# A minibinder for a phage Holliday junction resolvase

A leucine, flanked by a lysine and an isoleucine near the end of a helix, marks the site considered here. The target is a Holliday junction resolvase from Caudoviricetes, or possibly one domain of it, and the binder has 77 residues.

Target sequence: MEYIIHVKGMESAPQGSKKHVGNGIMVETSKRLKSWRNQVNLRAKLIVDDIIKEPVEIEVVFWFKRPKLHYLPCGMIRQAAPVYITNKNKGDLDKHCRALLDSLTKSAFADDSQVVSLHAVKKYCETESETGATIKIRTINETNLMGGLS

Starting binder: SEDELRAFRRKAARGVRRAIRLFREAGLLSENPTISATTEGNTITVTIRDNGKTITLVFEYDPERKKPRLKDVDIRQ

Predicted starting complex, target first:
Amino acid sequence: MEYIIHVKGMESAPQGSKKHVGNGIMVETSKRLKSWRNQVNLRAKLIVDDIIKEPVEIEVVFWFKRPKLHYLPCGMIRQAAPVYITNKNKGDLDKHCRALLDSLTKSAFADDSQVVSLHAVKKYCETESETGATIKIRTINETNLMGGLS
Amino acid sequence: SEDELRAFRRKAARGVRRAIRLFREAGLLSENPTISATTEGNTITVTIRDNGKTITLVFEYDPERKKPRLKDVDIRQ
């Protein structure tokens, strides 16, 4: 069984990472994280109508807004603009995964120990309205694991 | 058949009521949202409008479970 959850119109927030850049950032980061987790949680409850008891595989793309330096004056994306995010501005991928898994616990599955495979990437998107995440959750039949090569 | 379509629509209505309950518990819906629905083939699209917010629910027939499943949720301000 595969479930697809889209969160659009807001960026993912990292969990458990703070940098000492003034105290005001801490308050805004805390509010963003709570808001992000609530959005994922609600959509997971809606899409996954019965809590998953099986092992799961997760694939996720976290979509982020491009900085202005990626654009030509005409508004087109520069040909050399990266797709993948390698700077610190958007937070570490593992911290985004932590927030995601906590948001999915008790909304999609009972315990994050059920997650046996996680494939995650953070990318820039084409438009600001597409910021967020694409989350795929696939259930695994353990009988198939025993027979894995058929 | 018309009977299968009617049953599909009735089951999707249960899904809508569940979604409205969850949105209300989350503080995202008032008591009097405007609800409309369109059906195209095996897909029912439900639009809920409430105080400038638009929620779109897409139900699709699941042949393995023989009932609708909620395929997508979109929330716009």

All structures and outcomes here are model predictions, and experiments might show something different. Each variant is built on the running best and compared with it. Replacements are always in the binder, and the residues they touch are the target's.

## 1. p.Arg65Glu

Arg65, in a binder loop, forms a salt bridge with the target's Asp49. The predicted call for reversing its charge is essentially no change, and the starting design remains the running best. Glu65 finds no lasting partner, so this bridge appears dispensable here.

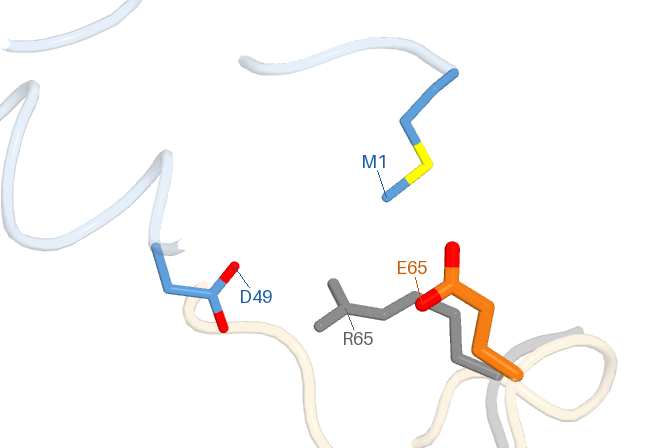
p.Arg65Glu near Met1 and Asp49, with the old side chain gray, the new one orange and target residues blue. Only one of the repeated predictions is pictured each time, with dashes for its possible hydrogen bonds; the description keeps to bonds found in a majority of the models.

## 2. p.Phe23Asn, p.Arg65Asn and p.Arg69Ala

Phe23, on the binder's first helix, rests against target Leu42 and Leu46. Arg65 pairs with Asp49, and Arg69, on the fourth strand, lies against Met1. Modelled binding deteriorates sharply versus the running best. No reliable placement emerges. Polar asparagine may suit the two leucines poorly, though any of the replacements could contribute.

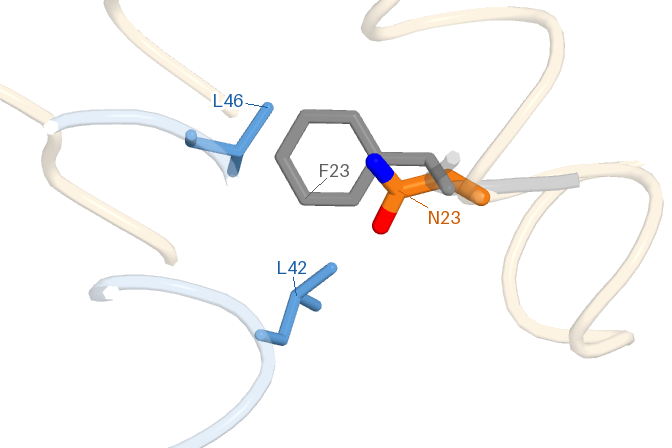
p.Phe23Asn near Leu42 and Leu46, with the variant laid onto the earlier design's pose.

## 3. p.Ala26Gly

Ala26, on the first helix, just grazes target Leu42. The variant's affinity is estimated to be lower than that of the running best. Gly26 makes no persistent contact, and binder Arg18 leaves Asp49, although binder Arg69 gains a hydrogen bond to the Glu2 backbone. Glycine's flexibility may loosen the helix.

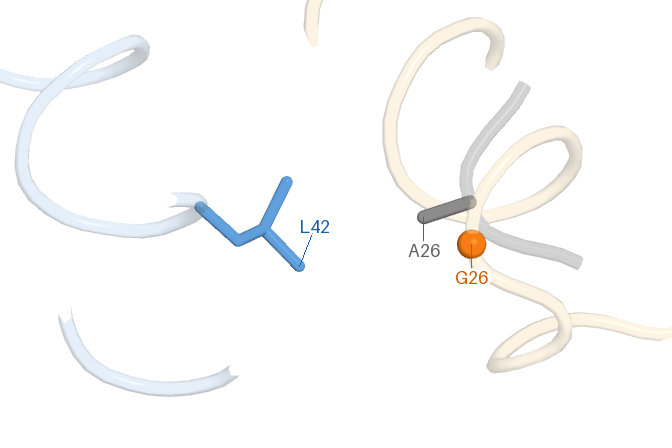
p.Ala26Gly beside the target's Leu42.

## 4. p.Leu22Gln, p.Lys71Arg and p.Val73Met

Leu22, on the first helix, sits against target Lys45 and Leu46. On the fourth strand, Lys71 brushes Ile4 and Ile47, and Val73 meets Leu46. Applied to the running best, the trio is predicted to disfavor binding strongly. The binder's position becomes uncertain. Changing two of Leu46's nonpolar partners at once is a plausible cause.

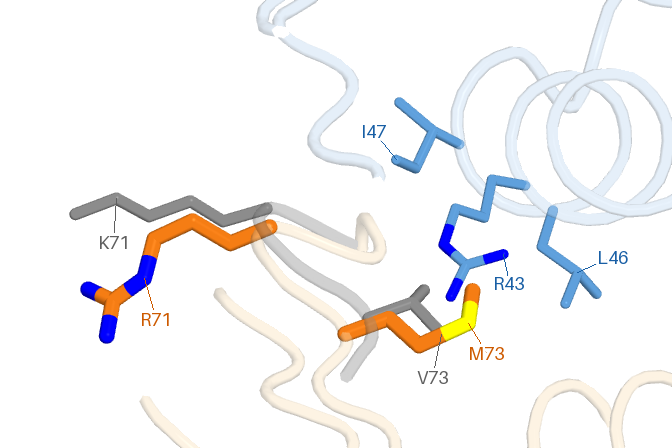
p.Val73Met and p.Lys71Arg near Arg43, Leu46 and Ile47.

## 5. p.Leu70Ser

Leu70, on the fourth strand, nestles against target Leu46 and Ile47. The computed verdict is much worse binding. The model cannot settle on a complex, probably because small, polar serine cannot cover these two hydrophobic side chains.

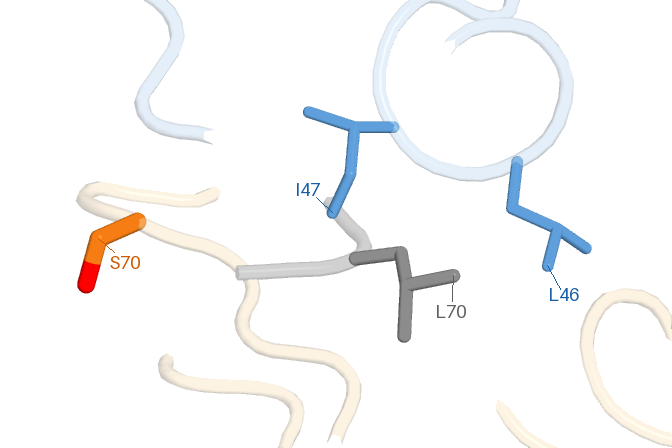
p.Leu70Ser near Leu46 and Ile47, with the variant laid onto the earlier design's pose.

## 6. p.Arg18Tyr, p.Phe23Met and p.Arg69Glu

Arg18, on the first helix, hydrogen-bonds to the target's Lys45 backbone and leans on Asp49. Phe23 covers Leu42 and Leu46, and Arg69 meets Met1. Together, the replacements are expected to weaken binding greatly.

Tyr18 only skims Lys45, Met23 retains just Leu42, and Glu69 hardly reaches Met1. Binder Val73 picks up Arg43, but binder Arg65 loses its salt bridge. The loss may reflect several contacts thinning together.

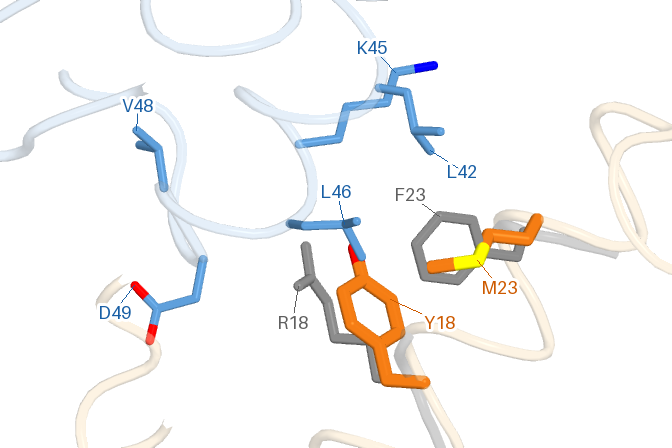
p.Arg18Tyr and p.Phe23Met near Leu42, Lys45, Leu46, Val48 and Asp49.

## 7. p.Ala19Gly, p.Leu22Val and p.Asp72Phe

On the first helix, Ala19 grazes target Leu46, while Leu22 contacts Lys45 and Leu46. Asp72, on the fourth strand, brushes His6 and Ile47. The predicted call is a large loss. No dependable pose results. Glycine and valine both shrink the helix face and favor helices less, but Phe72 could also be responsible.

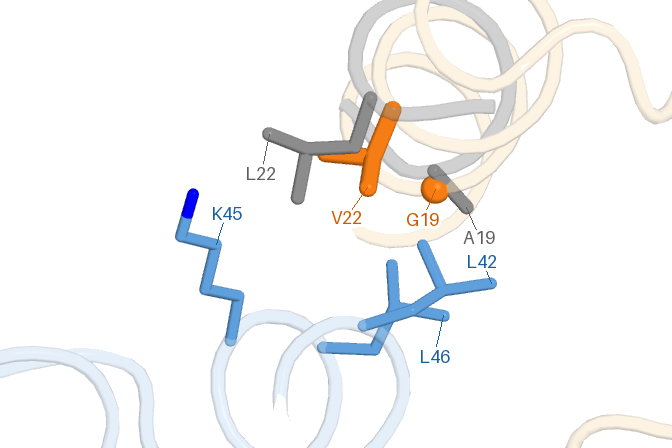
p.Leu22Val and p.Ala19Gly near Leu42, Lys45 and Leu46.

## 8. p.Asp62Pro

Asp62, on the third strand, lightly touches target Met1. Computed binding deteriorates versus the running best. Pro62 has no stable contact, and binder Arg65 loses Asp49. Since variant 1 tolerates losing that bridge, a likelier explanation is that proline distorts the strand and the following loop.

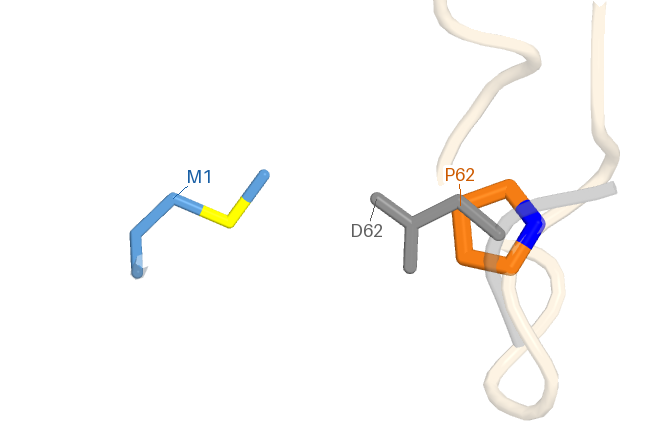
p.Asp62Pro beside the target's Met1.

## 9. p.Leu70Phe

Leu70 lies against target Leu46 and Ile47. With phenylalanine here, affinity is estimated to be far lower than that of the running best. Phe70 keeps both partners, and binder Ala19 closes on Leu46, while binder Arg18 loses Asp49. These contacts hardly explain so large a drop, though the rigid ring may fit less well than leucine.

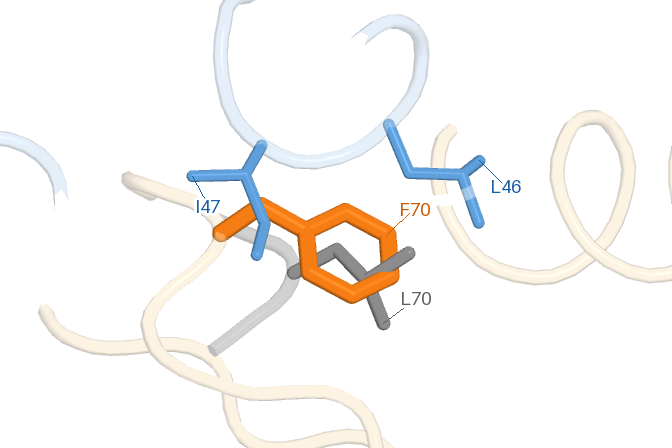
p.Leu70Phe against Leu46 and Ile47.

## 10. p.Ala19Lys, p.Leu28Gln and p.Asp74Tyr

All three original residues make only glancing contacts with the target: Ala19 with Leu46, loop residue Leu28 with Leu42, and strand residue Asp74 with Lys8. Applied together, the replacements heavily disfavor predicted binding.

Lys19 rests on Leu46, hydrogen-bonds to its backbone and forms a salt bridge with Asp49. Gln28 hydrogen-bonds to Gln39, and Tyr74 still just brushes Lys8. However, binder Arg18 loses its hold on Lys45 and Asp49, and binder Arg65 loses its bridge. Lysine may be displacing a better-placed arginine, a reminder that new contacts can cost existing ones.

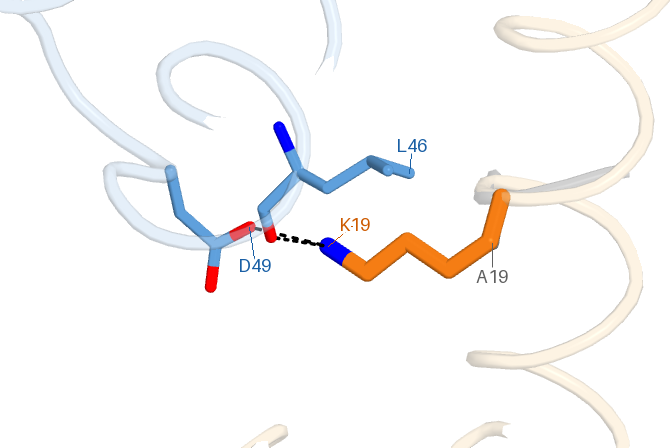
p.Ala19Lys near Leu46 and Asp49.

## 11. p.Ala19Leu, p.Ala26Asn and p.Asp74Glu

Ala19, Ala26 and Asp74 lightly touch target Leu46, Leu42 and Lys8, respectively. The modelled verdict is markedly worse binding. The binder cannot be placed with confidence. Leu19 may crowd Leu46, but its effect cannot be separated from the other two.

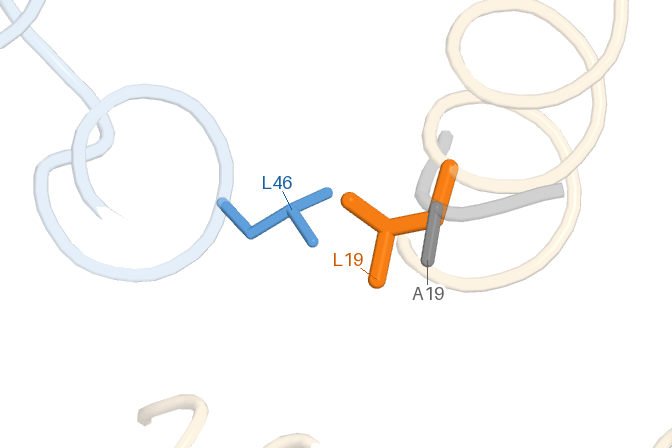
p.Ala19Leu beside the target's Leu46.

## 12. p.Leu22Ile

Leu22 rests on target Lys45 and Leu46. Isoleucine is predicted to strengthen binding, and this variant becomes the running best. Ile22 packs against Leu46, and binder Arg69 gains a hydrogen bond to the Glu2 backbone. That bond also appears in variant 3, so it is no guarantee of improvement. Isoleucine keeps leucine's size and hydrophobicity, and its different branching may simply fit better.

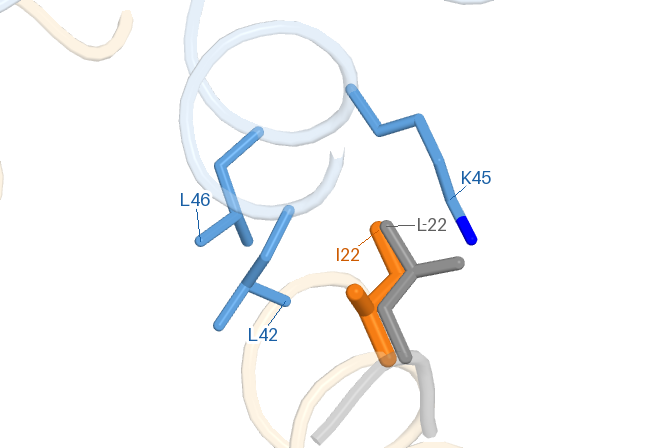
p.Leu22Ile near Leu42, Lys45 and Leu46.

## 13. p.Arg18Met, p.Leu70Asn and p.Ile75Val

In the running best, Arg18 hydrogen-bonds to the backbones of target Lys45 and Leu46 and leans on Asp49. Leu70 covers Leu46 and Ile47, and nearby Ile75 skims Leu42 and Arg43. The computed call is a large loss.

The binder adopts a different pose, with Met18 against Leu42 and Lys45 and neither Asn70 nor Val75 keeping a regular contact. Removing both a polar and a hydrophobic anchor probably lets it slip.

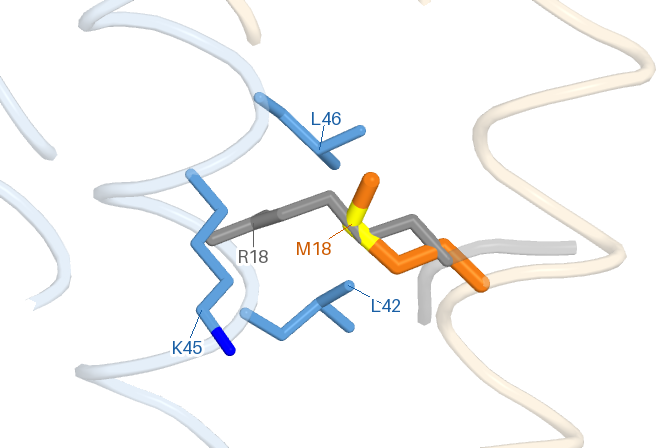
p.Arg18Met near Leu42, Lys45 and Leu46, with the old binder laid onto the new pose.

## 14. p.Leu70Trp

Leu70 again starts against target Leu46 and Ile47. Predicted binding deteriorates steeply versus the running best.

Trp70 keeps both contacts and hydrogen-bonds to the Leu46 backbone. Binder Ala19 gains Leu46, and binder Val73 gains packing and a backbone hydrogen bond with Arg43, but binder Arg69 loses Met1 and Glu2. Alongside serine and phenylalanine, this suggests that position 70 needs a hydrophobic side chain of about leucine's size and shape.

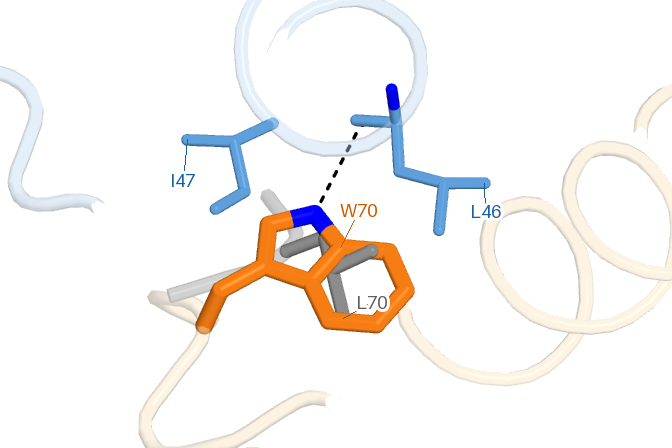
p.Leu70Trp against Leu46 and Ile47.

## 15. p.Arg18Trp, p.Ala19Trp and p.Ile22Ala

Arg18 holds the target backbone at Lys45 and Leu46 and touches Asp49. Ala19 grazes Leu46, and Ile22 presses against it. The variant's affinity is estimated to be far below that of the running best. No convincing complex forms, perhaps because two bulky rings and a shortened side chain reshape the helix face too much.

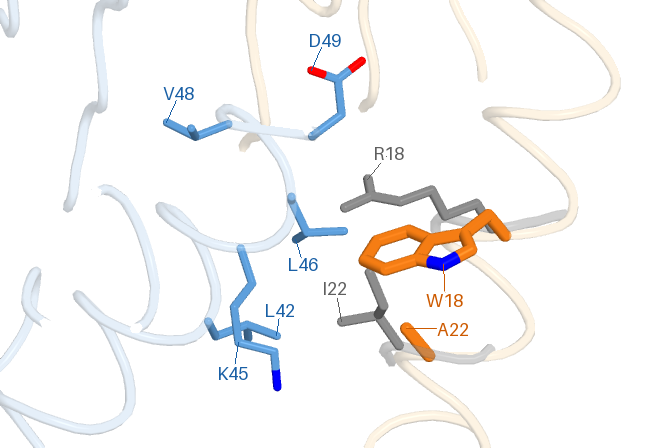
p.Arg18Trp and p.Ile22Ala near Leu42, Lys45, Leu46, Val48 and Asp49, with the variant laid onto the earlier design's pose.

## 16. p.Leu28Tyr

Leu28, in the loop after the first helix, makes slight contact with target Leu42. Applied to the running best, tyrosine is predicted to be roughly neutral, and it is not carried forward. Tyr28 settles against Leu42 and hydrogen-bonds to Gln39. Extra contacts at this edge of the site apparently add little.

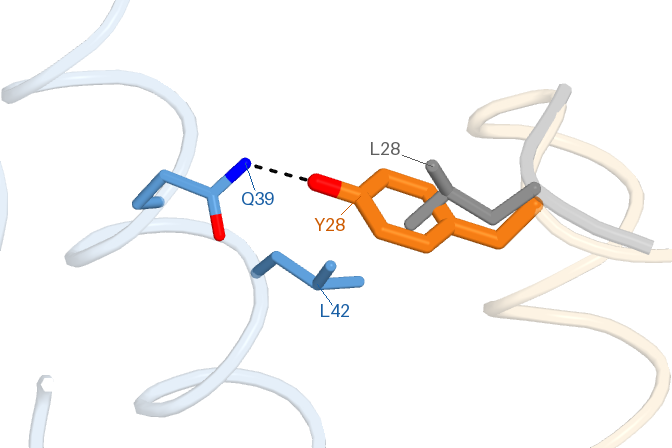
p.Leu28Tyr near Gln39 and Leu42.

## 17. p.Arg76Tyr

Arg76, late in the fourth strand, has no consistent contact with the target. The computed verdict is worse binding. Tyr76 has no such contact either, so the interface offers no explanation.

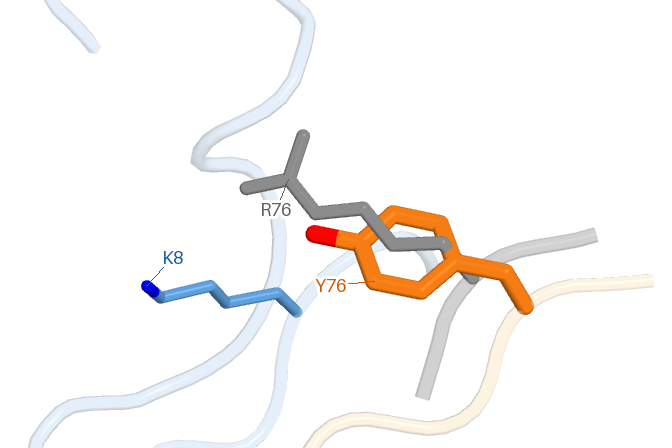
p.Arg76Tyr with the target's Lys8.

## 18. p.Arg18Tyr, p.Lys71Ala and p.Arg76Leu

Arg18 engages the backbone of target Lys45 and Leu46, along with Asp49. Lys71 brushes Ile4 and Ile47, and Arg76 has no regular partner. The combination is expected to weaken binding substantially.

Tyr18 lies on Leu46 without the hydrogen bonds, Ala71 only skims Ile4, and Leu76 stays unengaged. Binder Arg69 also loses Met1 and Glu2. Losing Arg18 is a plausible cause, although three positive charges disappear together.

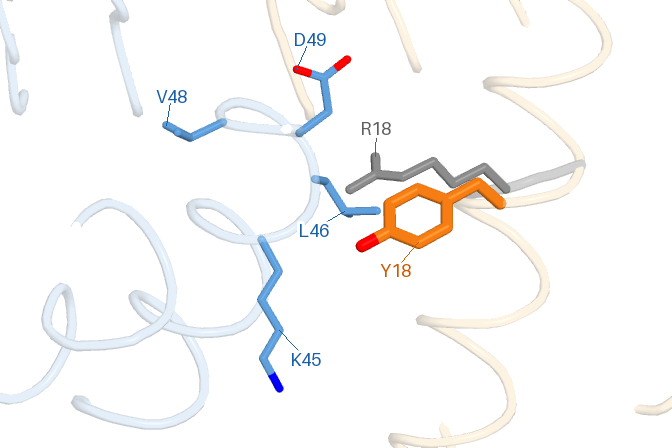
p.Arg18Tyr near Lys45, Leu46, Val48 and Asp49.

## 19. p.Ala19Ser, p.Phe23Leu and p.Glu60Arg

Ala19 grazes target Leu46, Phe23 covers Leu42 and Leu46, and Glu60, on the third strand, has no lasting contact. The predicted call is a gain, and all three replacements enter the running best.

Ser19 still only brushes Leu46, Leu23 packs against Leu46 alone, and Arg60 makes no steady contact. Elsewhere in the binder, Arg18 adds a hydrogen bond to the Val48 backbone, Arg65 forms a salt bridge with Asp50, and Lys67 forms one with Asp49. A smaller residue at 23 may let the binder seat better, and added positive charge may suit the acidic loop, but no single replacement can be credited.

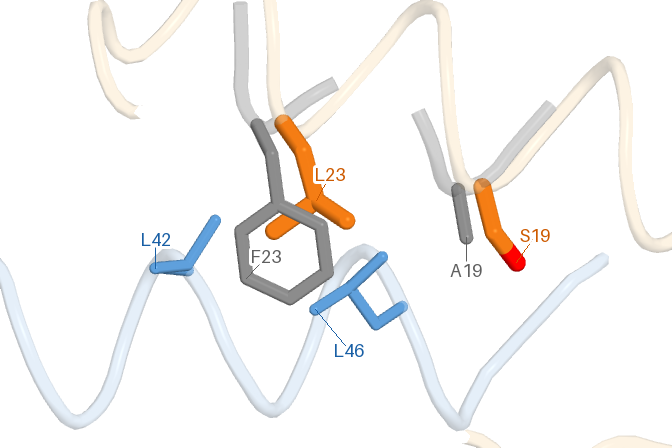
p.Phe23Leu and p.Ala19Ser near Leu42 and Leu46.

## The resulting design

The best design overall is variant 19, carrying p.Ala19Ser, p.Leu22Ile, p.Phe23Leu and p.Glu60Arg. It is predicted to bind far better than the starting design, with a confidently modelled interface.

Final binder: SEDELRAFRRKAARGVRRSIRILREAGLLSENPTISATTEGNTITVTIRDNGKTITLVFRYDPERKKPRLKDVDIRQ

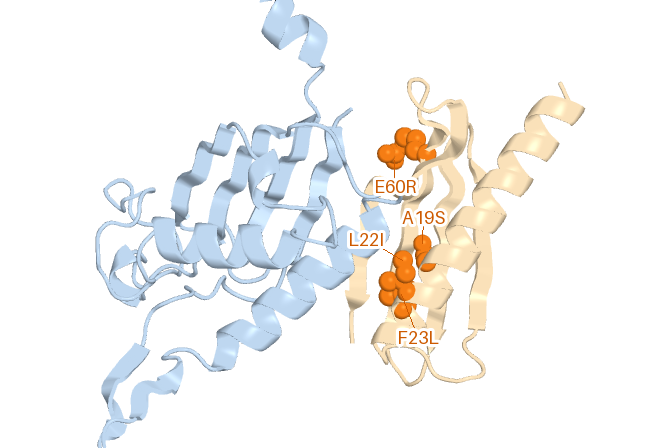
The whole final complex, with the target pale blue, the binder pale orange and the side chains that differ from the start as orange spheres.

## What this target wants

The predictions favor a close aliphatic fit around target Leu46, supplied by binder Ile22, Leu23, Leu70 and Val73, with Leu70 also covering Ile47. The single replacements give the firmest evidence: isoleucine is preferred to leucine at 22, and leucine to serine, phenylalanine or tryptophan at 70.

Around that patch, they favor basic side chains. Binder Arg18 hydrogen-bonds to the backbones of target Lys45, Leu46 and Val48, where carbonyls at the end of a helix offer natural acceptors. Every variant lacking it fares much worse in the models, though each carries other replacements too. Binder Arg65 and Lys67 meet the target's acidic Asp49 and Asp50 loop, although Arg65 appears dispensable in the starting design. Binder Arg69 lies along target Met1, Glu2 and Tyr3, with Glu64 and Arg65 also touching Met1.

The predictions argue against glycine at binder position 26, proline at 62 and tyrosine at 76. More tentatively, since the evidence comes from combined replacements, they disfavor large side chains at 19 and polar ones at 22 or 23. Above all, they favor side chains that fit the Leu46 patch over larger ones that merely add contacts.